Our target was the protein Ycf54 from brown algae (Phaeophyceae), possibly a single domain of it. The site spanned helices and adjoining loops, mixing charged and hydrophobic side chains.

The target sequence: MDTPKCLTTYYFILASSDFLLVTEPVEEILRERVQHYRRIKKSTNFWLIRSPKFMESNQLVDLRGKVSKDCSAVVSLDKSFITWLKLRLNNVAVGSFVAPTDDITSPLASNFMV

The starting antibody Fv: VH: QVQLQESGPGLVKPSETLSLTCTVSGFSISNANWHWVRQAPGKGLEWLGVIDDNGDTMYNTPFTSRLTISVDTSKNQFSLKLSSVTAADTAVYYCARQRGSYLDHWGQGTLVTVSS VL: EIVLTQSPDFQSVTPKEKVTITCRASQSVGSYLHWYQQKPDQSPKLLIKHASTLHSGIPSRFSGSGSGTDFTLTINSLEAEDAATYYCQQSGFEPVTFGQGTKLEIK

In silico complex, binder last:
């Protein structure tokens, strides 16, 4: 039978894909941070997700009505990092969700096809 | 047209709490992020912290136990409280608006002196 | 935290000359470095954002260059009103940090 899963809180910023991938140099910031984590031997705890599946969740119904349908997110386990990123970018939505749940079985899943 | 104005007591006794308010006019406080920066006499700029429209904050490491930044969207104001002050906290305190990742508007600054 | 080291700390300069000020970051901040001018008894004023983008209303004699760890602020044909302290600031990593400042005075 199913074993209870440990619930984890994920924090995120969310904006239109055009804003996060084209207009703002978000990938540059994230690339610099990956290089920094590598230098200090720290595992990456943030992810850029195109068309995140977690936005389909009932946990996020209020936020879903306020954003464009073509959105991307930066997700992290580190609330302080997400707070800093929100404060750096302006004009992005911020939120959190708990996963895994029946509603969000894969916290980093994307609807984007490569 | 955006203007930021710091206000609060210019003199604070050691061990007490320094309390300042920044009043924002010409711009909705809900549409940006807001910083406190200070400058001791003859010294450089020292970042204290930031608050967003949701009330989430980030503080410079030395101040995490003493600093509280808060926002009151109904008054278009944000505030700073720094507890247990010493003479080392004597400085000009600036509030500033963040656009993008830079501070594009600053208040005129207010000197706070910590003295018996 | 990221330490920003400016050079020089102080410079006495002649009007009409070209002045350069450098800022070095202790680790790469990409293009997330900004420059501020602070005239005596005034609040700081944004000059350059994202290493090289001139802020609205700033004279074109100011320019910025660099990325990663090494950044330069240039004043082409210095004017007397440019006597001020100049600060670099990074926003690539928490916490926000400033350089120690570079004071320019007119000879």
């Amino acid at each position: 039978m199913d074993t209870p899963k440990c619930l984890t809180t994920y924090y995120f910023i969310l904006a239109s894909s055009d804003f996060l991938l084209v207009t703002e140099p978000v990938e540059e910031i994230l690339r610099e941070r990956v290089q920094h984590y590598r230098r200090i031997k720290k595992s990456t705890n943030f992810w850029l997700i195109r068309s995140p599946k977690f936005m389909e969740s009932n946990q996020l119904v209020d936020l879903r009505g306020k954003v464009s349908k073509d959105c991307s997110a930066v997700v992290s386990l580190d609330k302080s990092f997400i707070t800093w990123l929100k404060l750096r970018l302006n004009n992005v939505a911020v939120g959190s969700f708990v996963a895994p749940t029946d509603d969000i079985t894969s916290p980093l899943a994307s609807n984007f096809m490569v | 047209q955006v203007q930021l104005q710091e206000s609060g007591p210019g003199l604070v006794k050691p061990s007490e709490t320094l309390s300042l308010t920044c009043t924002v006019s010409g711009f909705s406080i809900s549409n940006a992020n807001w910083h406190w920066v200070r400058q001791a006499p003859g010294k450089g700029l020292e970042w204290l912290g930031v608050i967003d429209d949701n009330g989430d904050t980030m503080y410079n490491t030395p101040f995490t136990s003493r600093l509280t930044i808060s926002v009151d969207t109904s008054k278009n104001q944000f505030s700073l409280k720094l507890s247990s002050v010493t003479a080392a906290d004597t400085a000009v305190y600036y509030c500033a608006r963040q656009r993008g990742s830079y501070l594009d508007h600053w208040g005129q600054g207010t000197l706070v002196t910590v003295s018996s | 935290e990221i330490v920003l080291t400016q050079s020089p700390d102080f410079q006495s300069v002649t009007p009409k000359e070209k002045v350069t000020i450098t800022c070095r970051a202790s680790q790469s901040v990409g293009s997330y470095l900004h420059w501020y001018q602070q005239k005596p008894d005034q609040s700081p004023k944004l000059l350059i954002k994202h290493a090289s983008t001139l802020h609205s209303g700033i004279p074109s004699r100011f320019s910025g260059s660099g990325s990663g760890t090494d950044f330069t602020l240039t004043i082409n044909s210095l004017e007397a009103e440019d006597a001020a302290t100049y600060y670099c600031q990074q926003s690539g990593f928490e916490p926000v940090t400033f350089g120690q400042g570079t004071k320019l005075e007119i000879k």

Numbering here runs sequentially along each chain, not by an antibody scheme. Initially, the heavy chain gripped target K86 and L87, while the light chain lay across target E28, E32 and R33. Structures and binding changes alike were computed, not measured in the lab. Each mutant was built on, and compared with, the best design so far, our reference.

## Mutant 1

We began with heavy-chain T57S+G100S+S101R. T57 had no steady contact, while G100 and S101 grazed target R88. The binder was predicted to bind far worse. No reliable pose emerged, so contacts could not explain why.

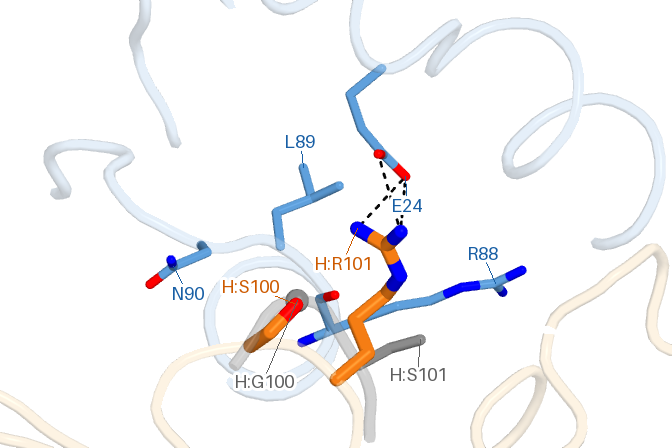
Heavy-chain G100S+S101R near target E24, R88 and N90, with old side chains gray, new ones orange and target residues blue. Only one of the repeated predictions is pictured each time, with dashes for its possible hydrogen bonds; the text goes by what most predictions agree on, which may be fewer bonds.

## Mutant 2

Next came heavy-chain V50M with light-chain G30Y+S31Y. V50 had rested against target L87, G30 had brushed target E28 and E32, and S31 had hydrogen-bonded to E28. These substitutions sharply reduced predicted affinity. The placement was uncertain; perhaps the larger side chains lacked room.

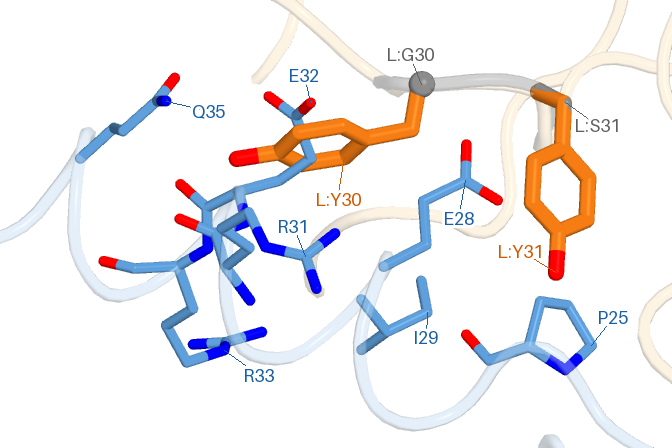
Light-chain G30Y+S31Y, laid onto the earlier pose, near target P25, E28 and E32.

## Mutant 3

Heavy-chain Q98H replaced a glutamine that hydrogen-bonded to target N90 and the backbone of L87 and R88. Recognition was expected to improve, and this became the reference. The histidine kept the bond to R88 and also packed against it, so its ring may have fitted more snugly there.

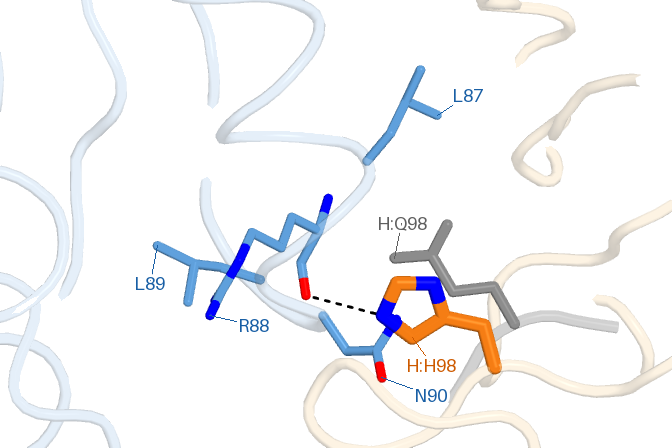
Heavy-chain Q98H beside target L87, R88 and N90.

## Mutant 4

Light-chain G30A+G92A+F93M changed two glycines in faint contact and a phenylalanine lying against target E32, R33 and H36. The result was probably a weaker binder than the reference, by prediction. Both alanines gained contacts, but M93 no longer packed against target E32, and heavy-chain H98 lost its hold on target R88. Those losses may have outweighed the gains.

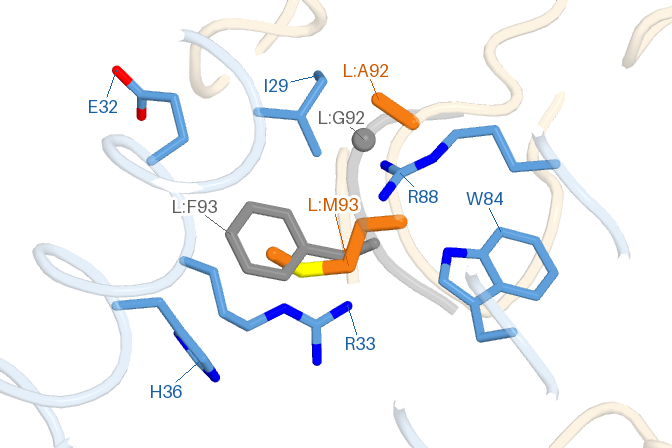
Light-chain G92A+F93M among target R33, H36, W84 and R88.

## Mutant 5

Heavy-chain T57F came with light-chain Q27T+F93Q. T57 had skimmed target T83 and L87, Q27 had bonded to target H36, and F93 had covered E32, R33 and H36. Modelled binding was poorer. T27 bonded to target R39 instead, while F57 and Q93 made only glancing contact, suggesting that lost packing went unreplaced.

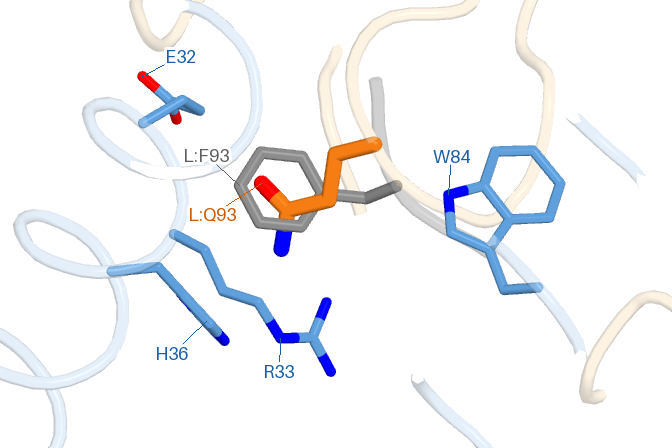
Light-chain F93Q near target E32, R33 and H36.

## Mutant 6

Now consider heavy-chain M58Y+G100L with light-chain F93I. M58 had leaned on target T83 and W84, G100 had grazed target E24 and N90, and F93 had its usual helical contacts. Predicted affinity sank far below the reference. Without a dependable pose, crowding remained only a guess.

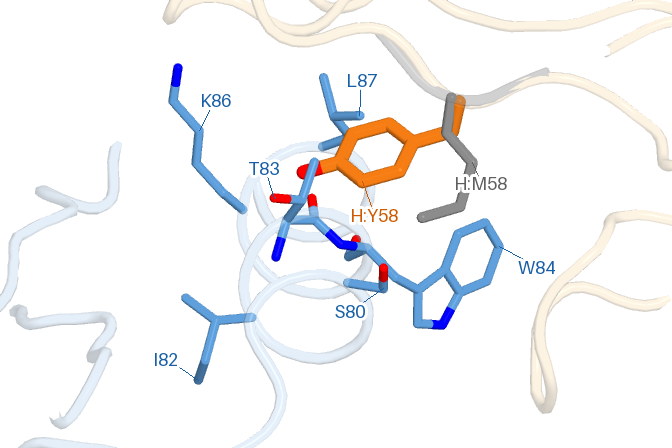
Heavy-chain M58Y, laid onto the earlier pose, near target T83, W84 and L87.

## Mutant 7

Light-chain S31T+G92A+E94D altered the serine bonded to target E28, a glycine near target W84, and a glutamate salt-bridged to target R33. The binder was predicted to bind much worse. It could not be placed with confidence, leaving the cause open.

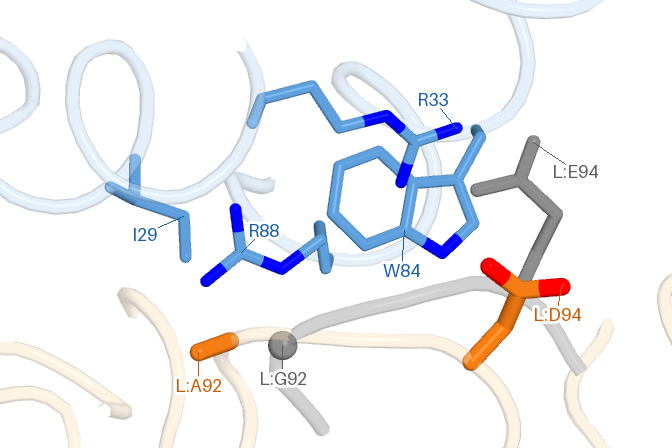
Light-chain G92A+E94D near target R33, W84 and R88.

## Mutant 8

In light-chain S91V+F93G+E94D, the serine's backbone had bonded to target R88, while F93 and E94 had both engaged target R33. The combination was about neutral for computed affinity and was not kept. V91 retained the backbone bond, G93 added another to R88, and D94 formed a salt bridge with it, perhaps offsetting the missing ring.

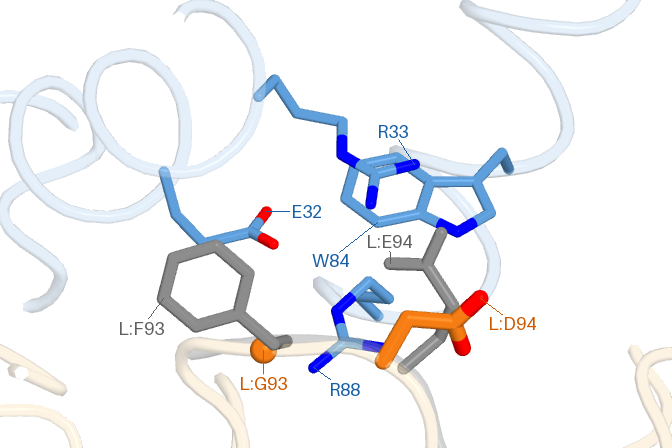
Light-chain F93G+E94D near target R33 and R88, with the old binder laid onto the new pose.

## Mutant 9

Light-chain S28T+Y32P+S91R followed. S28 had bonded to target E32, Y32 had nestled against target E28, I29 and R88, and S91 had bonded to R88. Recognition was expected to deteriorate. R91 reached target L87 and R88, but T28 and P32 held nothing steadily. Proline may have both removed packing and reshaped the loop.

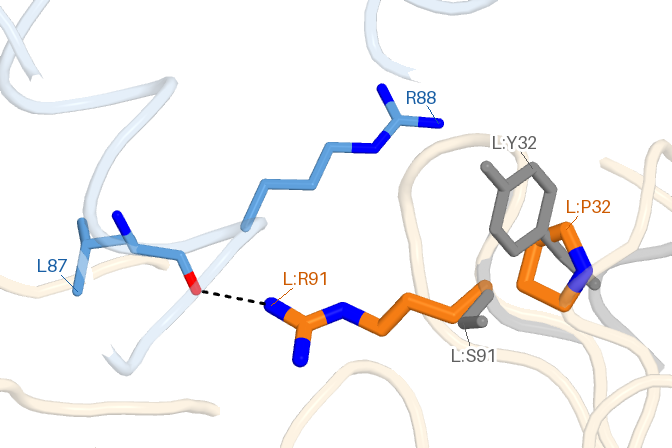
Light-chain Y32P+S91R near target L87 and R88, with the old binder laid onto the new pose.

## Mutant 10

Heavy-chain D56F joined light-chain G30Y+E94Y. D56 and E94 had formed salt bridges with target K86 and R33, respectively, and G30 had hardly made contact. Prediction made this a far weaker binder than the reference. No trustworthy pose appeared, though trading charge pairs for bulky rings was a plausible cause.

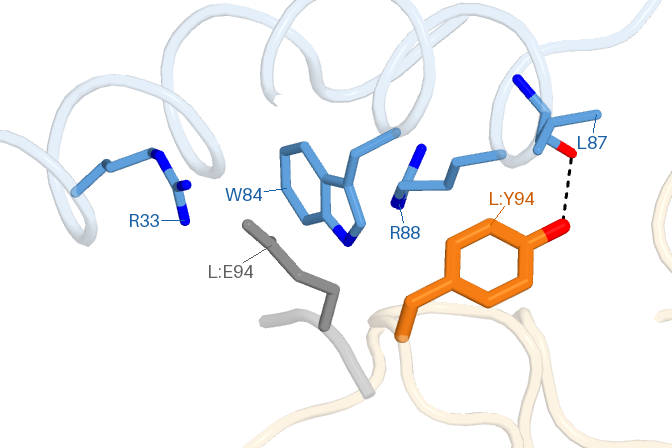
Light-chain E94Y near target R33, W84 and R88.

## Mutant 11

Light-chain S31T+F93G+E94D changed the serine holding target E28 and two residues engaging target R33. Binding was predicted to be poorer. T31 kept its bonds and G93 bonded to target R88, but D94 only rested on target W84. Unlike in mutant 8, it formed no salt bridge, which may have mattered.

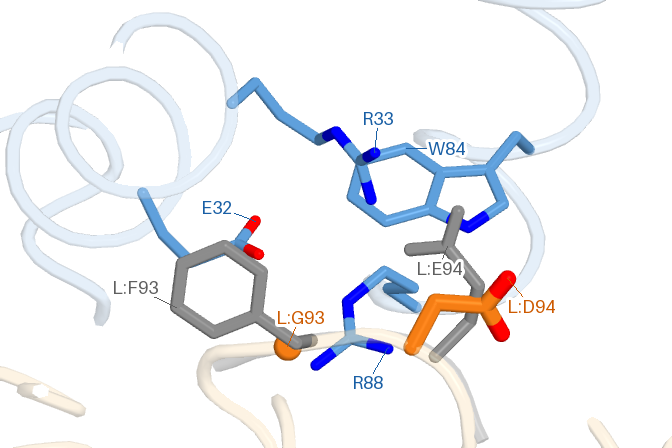
Light-chain F93G+E94D near target R33, W84 and R88, with the old binder laid onto the new pose.

## Mutant 12

Heavy-chain H98Q, restoring the glutamine, came with light-chain G92L+F93G. H98 had held target R88, G92 had brushed target R33 and W84, and F93 had covered E32, R33 and H36. Predicted affinity rose far above the reference, and all three changes were carried forward.

Q98 regained its original bonds, and L92 packed against target E28, I29 and E32. Only the light-chain pair now differed from the start, so the gain over that design belonged to the pair. Leucine plausibly supplied hydrophobic contact while the neighbouring glycine let the loop adjust.

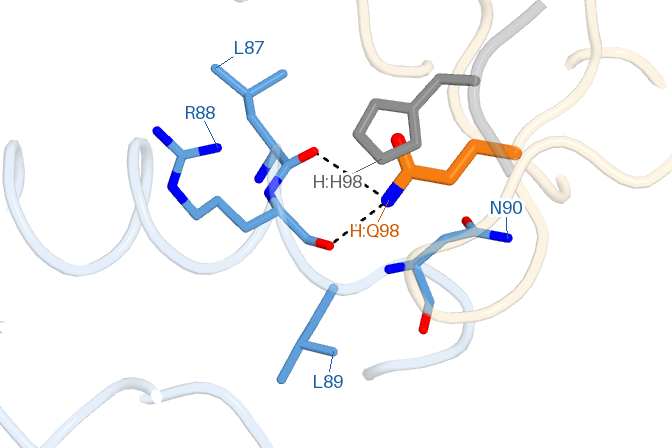
Heavy-chain H98Q beside target L87, R88 and N90.

## Mutant 13

Heavy-chain D56K accompanied light-chain S31E+V96A. D56 had touched target T83, S31 had bonded to target E28, and V96 had no lasting contact. The binder was expected to bind far worse. Its pose was unresolved, but repulsion seemed possible: E31 near target E28, and K56 near target K86.

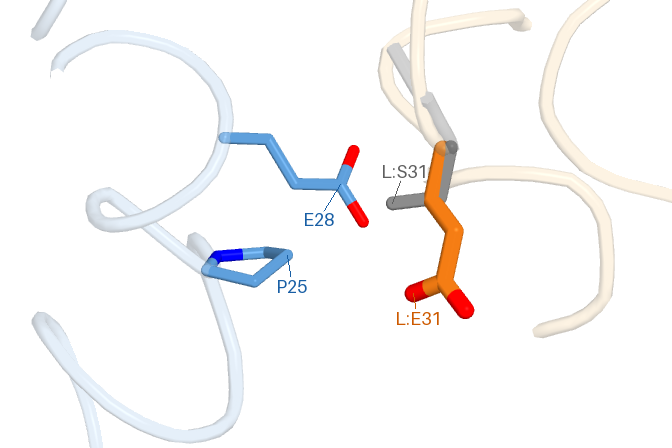
Light-chain S31E near target P25 and E28.

## Mutant 14

Heavy-chain M58L+R99E was combined with light-chain E94D. M58 had packed against target W84 and L87, R99 had bonded to target N91, and E94 had engaged target W84 and R88. The substitutions enhanced predicted affinity, giving a new reference. L58 and E99 kept the same partners, D94 held W84 without the R88 salt bridge, and light-chain Y32 gained contact with target E24. These shifts did not clearly explain the gain or single out one change.

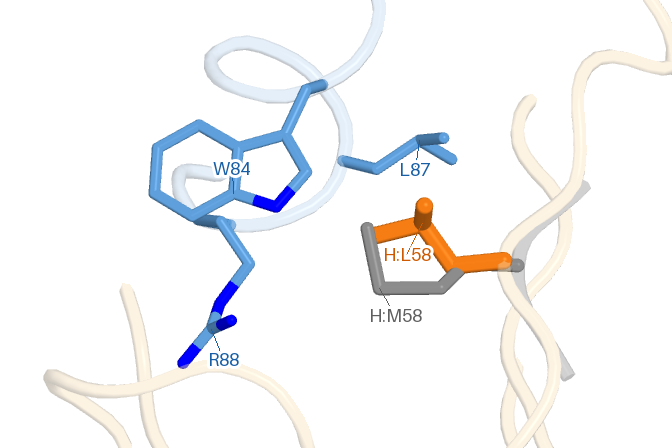
Heavy-chain M58L beside target W84, L87 and R88.

## Mutant 15

Heavy-chain N31Y replaced an asparagine that skimmed target N90 and N91. Recognition was predicted to continue essentially unaltered, and the reference stood. The tyrosine merely grazed N90, suggesting a peripheral position.

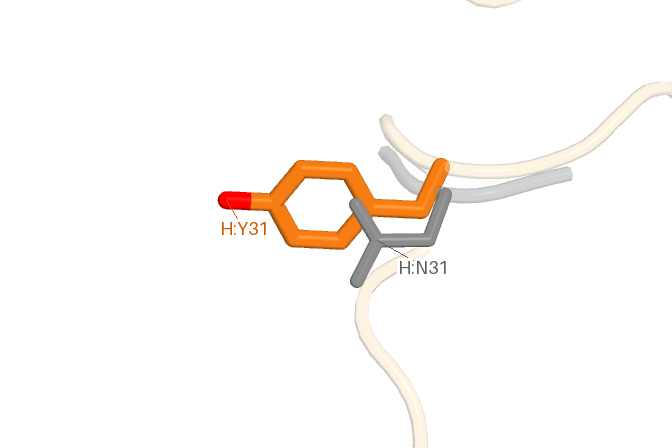
Heavy-chain N31Y, with no target residue close enough to draw.

## What the predictions favored

The best design was mutant 14, predicted to bind far better than the start, with a confidently modelled interface. It carried heavy-chain M58L+R99E and light-chain G92L+F93G+E94D.

Its sequence: VH: QVQLQESGPGLVKPSETLSLTCTVSGFSISNANWHWVRQAPGKGLEWLGVIDDNGDTLYNTPFTSRLTISVDTSKNQFSLKLSSVTAADTAVYYCARQEGSYLDHWGQGTLVTVSS VL: EIVLTQSPDFQSVTPKEKVTITCRASQSVGSYLHWYQQKPDQSPKLLIKHASTLHSGIPSRFSGSGSGTDFTLTINSLEAEDAATYYCQQSLGDPVTFGQGTKLEIK

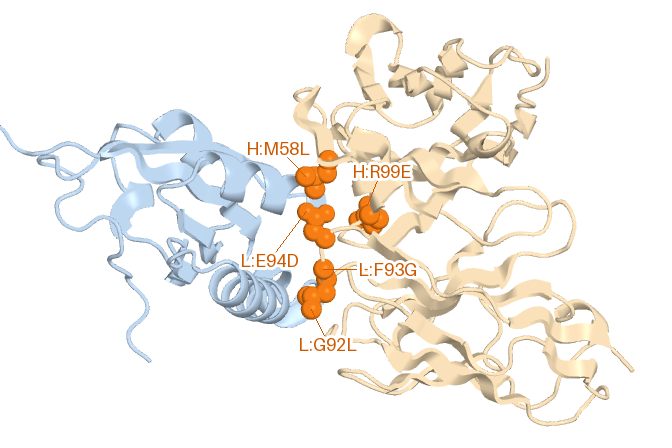
The final complex, target pale blue and binder pale orange, with side chains differing from the start as orange spheres.

So what did this target want? On the heavy chain, the predictions favored acidic D52 and D53 opposite target K86, aliphatic V50 and L58 against target L87, and polar N33 and Q98 bonding to the nearby target backbone. On the light chain, they favored a small hydroxyl at S31 for target E28, aromatic Y32 over target P25 and I29, and D94 against target W84. The largest gain came with light-chain L92 packed against the target helix and glycine beside it.

The predictions disfavored mutants that replaced light-chain S31 or Y32, enlarged light-chain G30 or heavy-chain G100, or removed the acid at heavy-chain D56. Those changes always came with others, so each remained a caution rather than an isolated cause.